# Shaping an antibody Fv against an archaeal THUMP domain

The starting design was an antibody Fv set against the THUMP domain of a probable tRNA sulfurtransferase from Methanobrevibacter smithii. Its heavy chain made nearly all the contacts, covering a helix, the basic strand beside it and a nearby loop. All structures and binding effects here were computed, and none was measured.

Target: GECLENLNKVFGVVSYSPAVSTYGNYEDIEKTLGEYVDNLVDDGFIGKDTRFAIKCRRVGNHDFTSQEMAAFCGSVVVKKVGCPVDLTNPELKIYVEVRDDEAFIYHEK

Starting design: VH: EVQLVQSGAEVKKPGSSVKVSCKASGYTFTNYDMHWVRQAPGQGLEWIGEIDPDTGDTVYNQKFKDRATLTVDKSTSTAYMELSSLRSEDTAVYYCARVTIYEDAVLVLDIWGQGTLVTVSS VL: DIQMTQSPSSVSASVGDRVTITCKASQGVYRDRAWYQQKPGKSPKLLIYAADKLGSGVPSRFSDSGSGTDFTLTISSLQPEDFATYFCQQTRSTPWTFGGGTKVEIK

Backbone model:
Amino acid sequence: GECLENLNKVFGVVSYSPAVSTYGNYEDIEKTLGEYVDNLVDDGFIGKDTRFAIKCRRVGNHDFTSQEMAAFCGSVVVKKVGCPVDLTNPELKIYVEVRDDEAFIYHEK
Amino acid sequence: EVQLVQSGAEVKKPGSSVKVSCKASGYTFTNYDMHWVRQAPGQGLEWIGEIDPDTGDTVYNQKFKDRATLTVDKSTSTAYMELSSLRSEDTAVYYCARVTIYEDAVLVLDIWGQGTLVTVSS
Amino acid sequence: DIQMTQSPSSVSASVGDRVTITCKASQGVYRDRAWYQQKPGKSPKLLIYAADKLGSGVPSRFSDSGSGTDFTLTISSLQPEDFATYFCQQTRSTPWTFGGGTKVEIK
């Protein structure tokens, strides 16, 4: 939606999926990311040999760092799929942007 | 080949400031957060804070929040830690350290700089 | 803040001895923990991370065992190059905190 359009303007040539929104806390992000990843598995974008990375960005004040949220989200994906994190050469980048009390999950196409 | 090279030792007077640099090489600087940790003589390790070099976002240990400033220069792949209002108890070796998220999504400080001794004395 | 209590503060041992170093976290840290080795005048070196994984070039005589709050570094057969100070660390929540250190000295 609106979040995807703004990101595409900033990054130019990079294309992103539509974003799914949820509340910006660990429990709701875990649930929504889990469902998001299930869909990526069903659509063939991620499997147990896929190297992936989570990039978290924060806007506002939070009780967690972007790195802590990225590691947490990475653990959700590892638990569901069994695939390895790779910050150097990821085949799939998943973004978790937390803005105040909202979170947006999307991936790089 | 991955290296973090820090600036040289400093001798400072109480009340002044120090800025320690940490130049990264051998990896993509903006892909890994940078942490700062200090070690007073004969003491353990104390975490100062971290910076995301891609966004400039920082998190500080509350103990240092009013006196520490972490910055980066992406064009030179260099991280900086500035500590103001120095006191004798700030005498320590200051380390930069790179964090990665390993395969299991676990955070680890995998590469450390050589350390910068900062001595605060009248 | 998660406090990390490390014991003993020092241990005197001979080459070939089994050495154990204990760390207790005030809250469960589970796999969000690491061990570092530090020799005099040098920066810390990653020894063990994620509870059970060895850092690069770290020999298999080093291991971690325990629970989410109480865990132990074991050196199964101490070698001359193992005389150093060892620190545990948690990476579960900021501020990241370290144990007070254990100096392993030659007997």

Numbering is sequential along each chain, with no antibody scheme applied. Heavy D52, D54 and D57 formed salt bridges with target K55 and R58. CDR-H3 lay along the helix and reached target V85 and L87, while heavy D33, H35, V99 and L107 surrounded target Q67. Each variant was compared with its parent, the best design at that point.

## The heavy loops around target R58, Q67 and L87

The predicted interaction between the target and the heavy T100N variant probably suffered. Threonine had only grazed target L87, and asparagine could not be placed reliably, so the contacts offered no explanation. Threonine stayed.

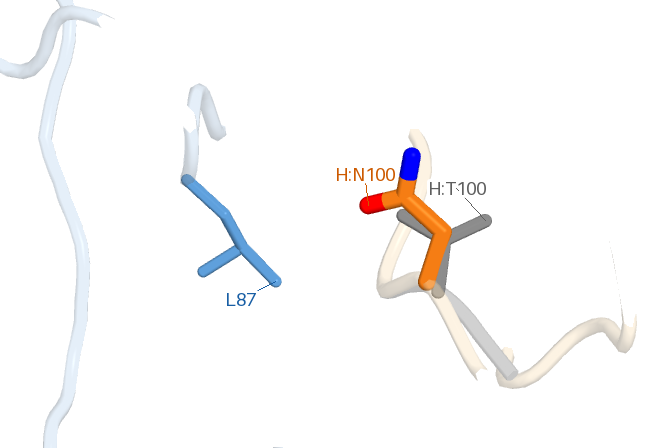
Heavy T100N beside target L87, with the old side chain gray, the new one orange and the target blue. Throughout, dashed lines are the polar contacts of just the one model drawn; a bond that most other predictions lack is treated as absent in the text.

It would seem that heavy D57E left predicted affinity lower, and it was dropped. Aspartate had formed a salt bridge with target R58. Glutamate keeps the charge but adds a methylene, and its position was too uncertain to show what became of that bridge.

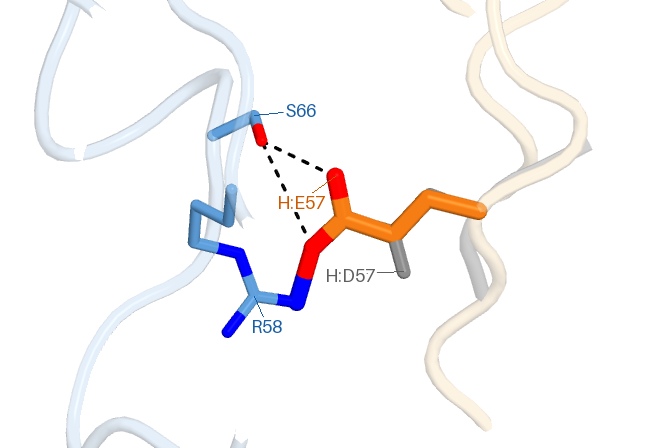
Heavy D57E with target R58 and S66.

The expected effect of heavy D33F on affinity was beneficial. Aspartate had rested against target Q67, whereas phenylalanine covered S66 as well. Heavy D57 gained a hydrogen bond to target S66, although heavy I101 lost target A70. The ring plausibly filled this space without the cost of burying a charge, and the variant became the parent.

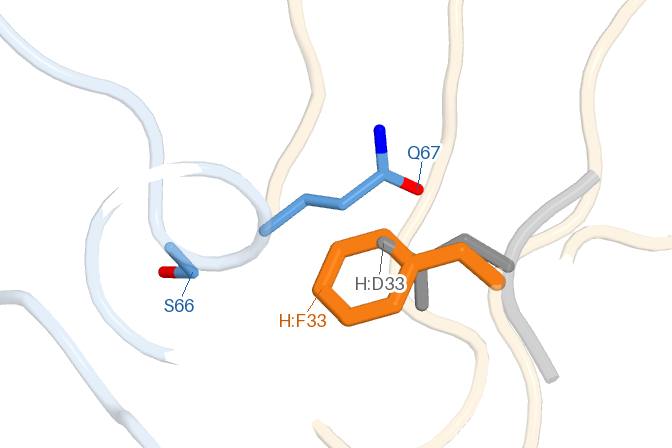
Heavy D33F with target S66 and Q67.

With heavy F33I, the modelled interaction suffered badly, so phenylalanine stayed. No dependable placement emerged for isoleucine. A shorter, beta-branched side chain may be unable to span target S66 and Q67 as the ring did.

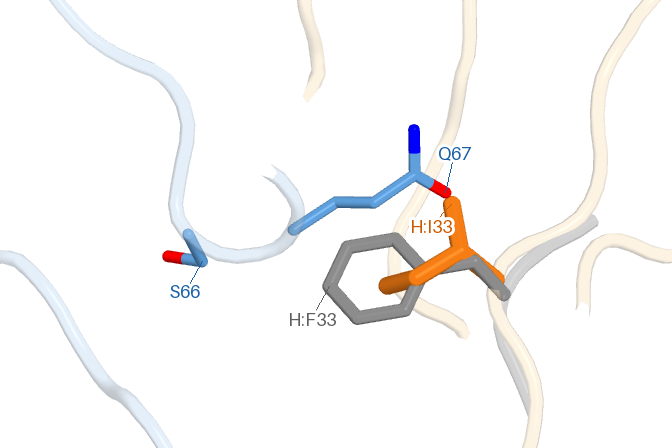
Heavy F33I beside target S66 and Q67.

Heavy D57E, now on the parent carrying heavy F33, seemed to leave predicted affinity where it was. Glutamate kept the salt bridge to target R58 and the hydrogen bond to S66, adding another to the S66 backbone but no longer packing against R58. Gain and loss may have cancelled, and aspartate remained.

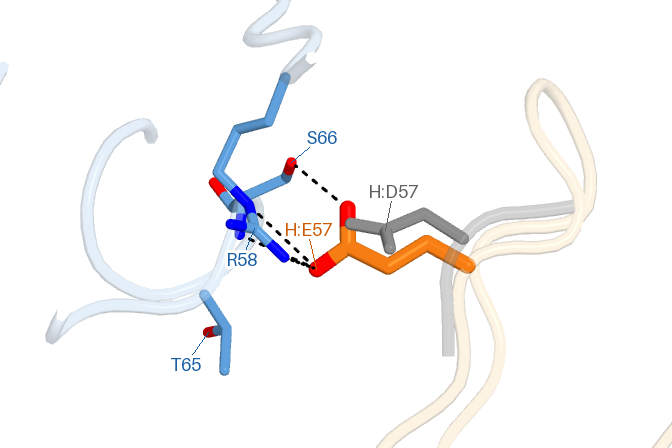
Heavy D57E with target R58, T65 and S66.

## The target V85–L87 patch and its rim

The computed effect of heavy I101L on affinity was strongly detrimental. Leucine still met target V85 and L87 and also reached A71. Elsewhere, heavy D57 stopped packing against target R58, and light T94 lost its backbone hydrogen bond to target E68. Moving the side-chain branch may have shifted how the Fv sat. Isoleucine was retained.

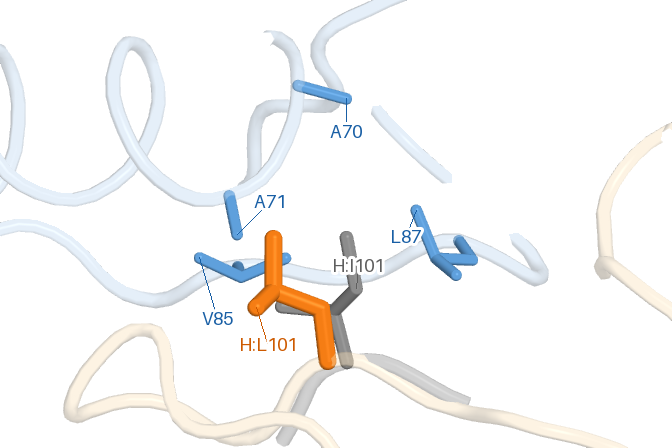
Heavy I101L among target A70, A71, V85 and L87.

The predicted interaction with the heavy Y32F variant benefited, making it the parent. Removing the hydroxyl sacrificed a hydrogen bond to target T88, but the ring stayed against L87. Heavy I101 regained target A70, while light T94 lost its bond to target E68. Perhaps the hydroxyl's bond had not repaid the cost of shedding water.

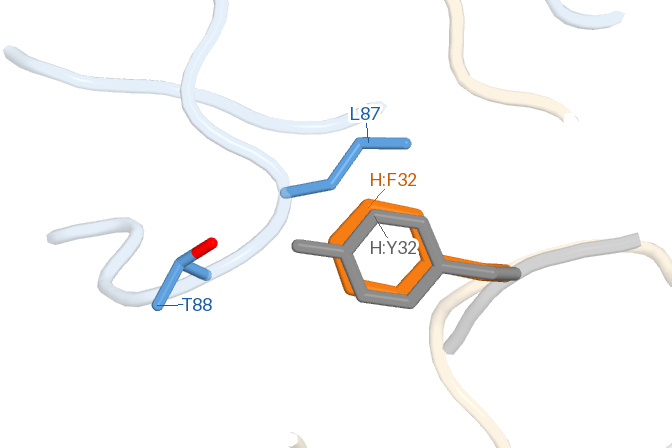
Heavy Y32F with target L87 and T88.

On this parent, heavy T100N appeared to leave predicted affinity higher, and it was kept. Both residues merely brushed target L87, but heavy F32 now leaned on target T88, and light W96 lost contact with target Q67. Since the same substitution had probably hurt earlier, its effect was likely indirect and dependent on its neighbours.

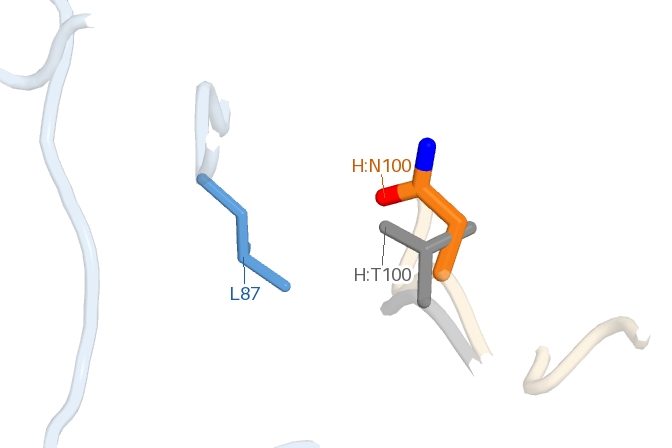
Heavy T100N near target L87.

For heavy E103F, no real effect on affinity was expected. Glutamate had lain against target V78, while phenylalanine found no lasting partner, so its hydrophobic surface apparently went unused. The parent was unchanged.

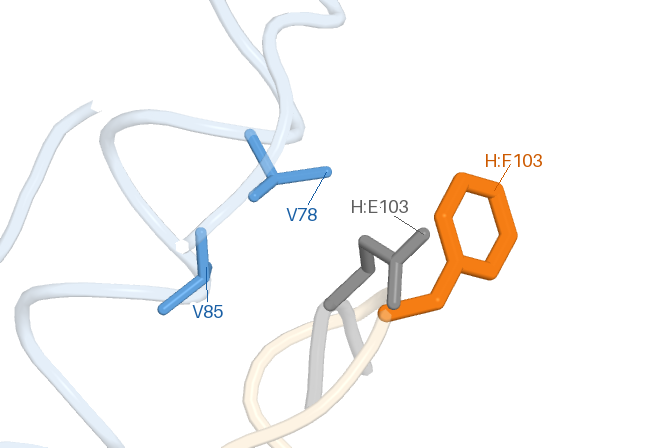
Heavy E103F with target V78 and V85.

The modelled interaction with the heavy N31W variant suffered. Tryptophan traded asparagine's hydrogen bond to the target L87 backbone for packing against A53, K55 and K93. Heavy F32, E50 and D57 also lost packing against target T88, Q67 and R58, respectively. The bulk seemingly disturbed more than it added, and asparagine stayed.

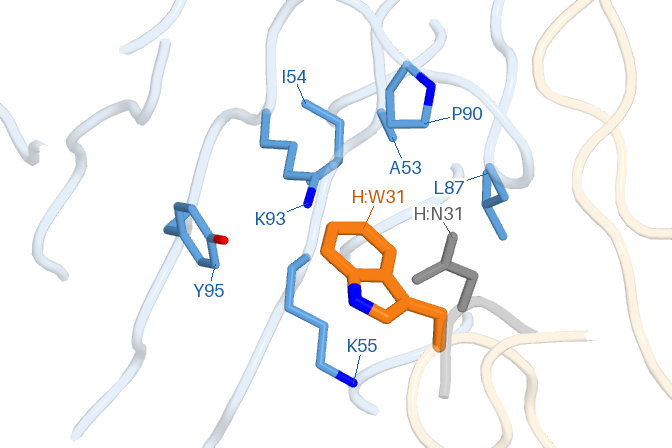
Heavy N31W with target residues including A53, K55, L87 and K93.

## Target Q67 and the flanking contacts

It would seem that heavy F33L left predicted affinity much lower, and it was discarded. Leucine touched target Q67 but not S66. Heavy D57 lost its packing against target R58 and its bond to S66, and heavy V99 came away from target Q67. The ring may therefore have supported neighbouring contacts too.

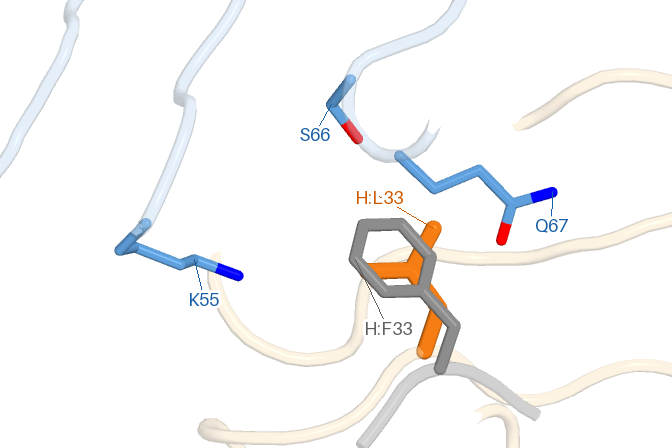
Heavy F33L with target K55, S66 and Q67.

The expected effect of heavy Y102M was beneficial, and it was carried forward. Neither side chain did more than skim target V85. Next door, however, heavy E103 recovered its packing against target P84 and its backbone-to-backbone hydrogen bond with V85. Heavy F32 lost target T88 and heavy A105 lost target A71, so any advantage from better loop seating came with trade-offs.

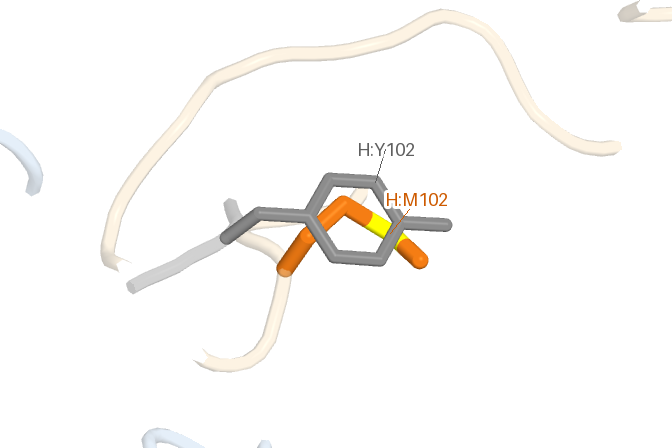
Heavy Y102M, with no target residue near enough to draw.

The predicted interaction with the heavy D57R/V99N variant benefited, and the pair joined the parent. Arginine gave up the salt bridge and put a positive charge near target R58, yet packed against it and hydrogen-bonded to the backbones of target R58 and G60. Asparagine replaced valine's packing against target Q67 with a hydrogen bond. Heavy H35 and E50 lost their own bonds to that glutamine, and heavy E103 left target P84. Neither substitution was tested alone, so the credit could not be assigned.

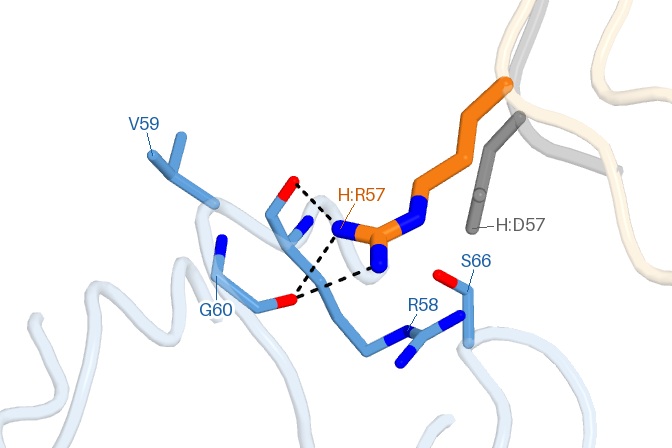
Heavy D57R with target R58, V59, G60 and S66.

Heavy F33W appeared to leave computed affinity far lower. Tryptophan preserved the contacts with target S66 and Q67 and added A70, so lost contacts did not explain the drop. The larger indole may have crowded the site. Phenylalanine remained.

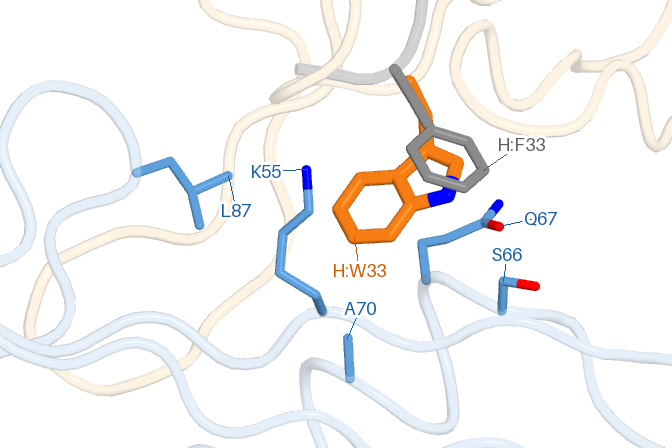
Heavy F33W among target K55, S66, Q67, A70 and L87.

The predicted effect of heavy N99Y on affinity was severely detrimental, and it was rejected. Asparagine had hydrogen-bonded to target Q67, whereas tyrosine could not be positioned with confidence, possibly because there was no room for a ring.

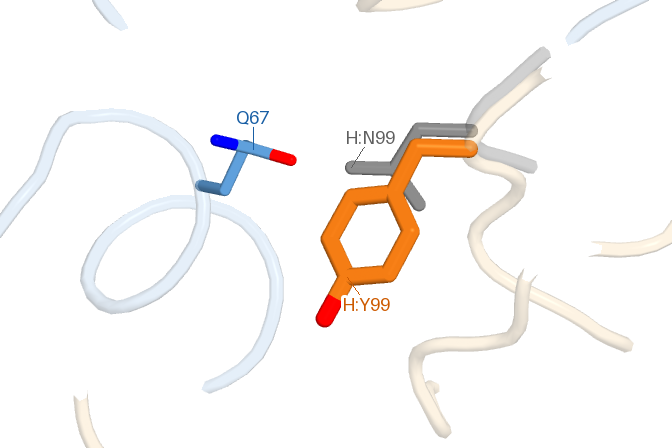
Heavy N99Y beside target Q67.

With heavy N99I, the modelled interaction suffered. Isoleucine cannot hydrogen-bond through its side chain and scarcely reached target Q67. This suggested that a compact polar partner suited the glutamine better, and asparagine was kept.

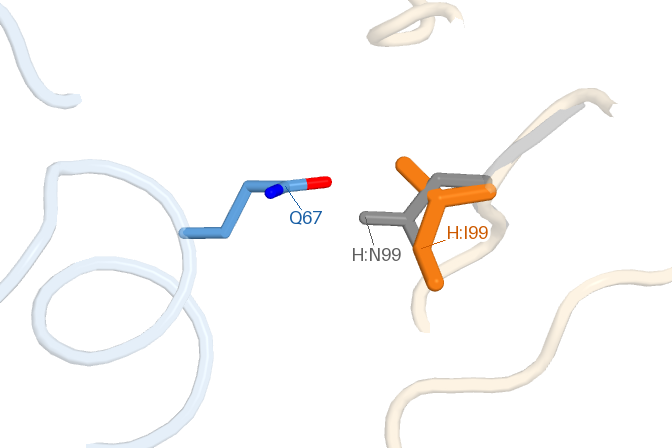
Heavy N99I beside target Q67.

## CDR-L3 and the tip of CDR-H3

Light T94S seemed to leave predicted affinity where it was. Both residues hydrogen-bonded to target E68 through their backbone, which presumably made threonine's methyl dispensable. The parent stood.

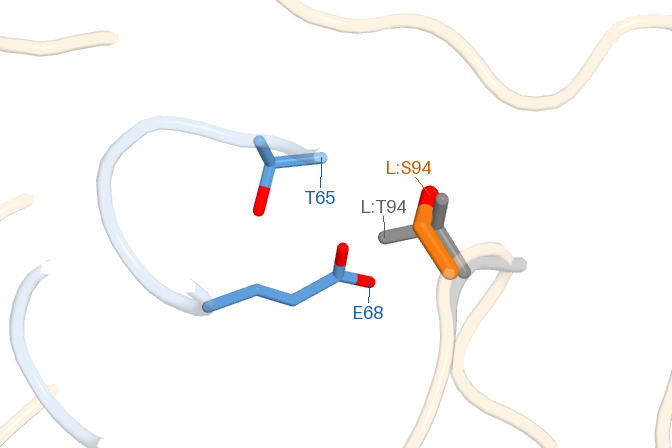
Light T94S with target T65 and E68.

For heavy M102D, essentially no effect on affinity was expected. Like methionine, aspartate hardly met target V85, although heavy I101 lost target A70. The new charge likely stayed in solvent, and methionine was retained.

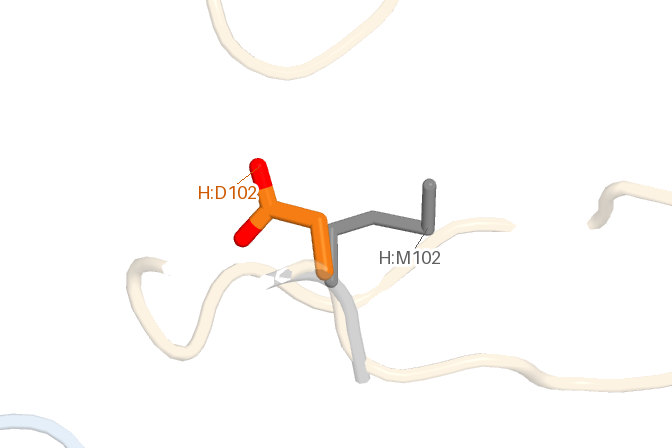
Heavy M102D, with no target residue within drawing range.

## The interface as a whole

The best design carried heavy Y32F/D33F/D57R/V99N/T100N/Y102M. It was predicted to bind far better than the start, with a confidently modelled interface.

Best design: VH: EVQLVQSGAEVKKPGSSVKVSCKASGYTFTNFFMHWVRQAPGQGLEWIGEIDPDTGRTVYNQKFKDRATLTVDKSTSTAYMELSSLRSEDTAVYYCARNNIMEDAVLVLDIWGQGTLVTVSS VL: DIQMTQSPSSVSASVGDRVTITCKASQGVYRDRAWYQQKPGKSPKLLIYAADKLGSGVPSRFSDSGSGTDFTLTISSLQPEDFATYFCQQTRSTPWTFGGGTKVEIK

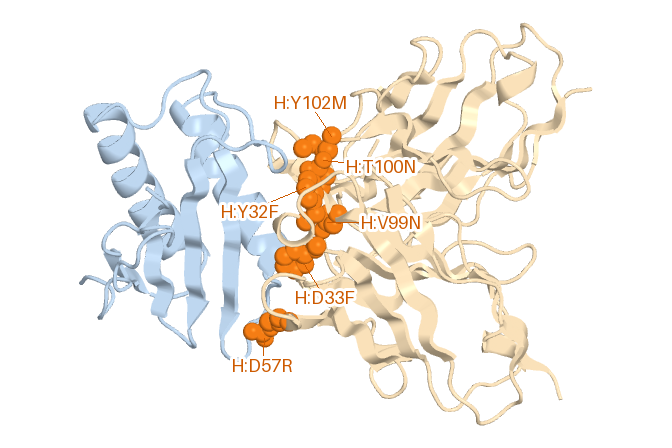
The whole complex, with the target pale blue, the Fv pale orange and side chains that differ from the start as orange spheres.

The predictions favored a close fit around target S66 and Q67: phenylalanine at heavy 33 rather than aspartate, isoleucine, leucine or tryptophan, and a small amide at heavy 99 rather than isoleucine or tyrosine. At the target V85–L87 patch, they favored isoleucine at heavy 101, a ring without a hydroxyl at heavy 32, and asparagine at heavy 31 to bond with the target backbone.

Along the basic strand, the best model kept acidic heavy D52 and D54 opposite target K55 and R57, though neither was varied. Arginine at heavy 57, reaching the target backbone, was favored in combination with heavy N99. Asparagine at heavy 100 and methionine at heavy 102 seemed to help indirectly, with aspartate about as good at the latter. Heavy 103 and light 94 tolerated the substitutions tried.

Above all, the predictions argued against adding bulk or changing shape at the closely fitted positions. Heavy N31W, F33W and I101L each reached new target residues, and each was expected to bind less well.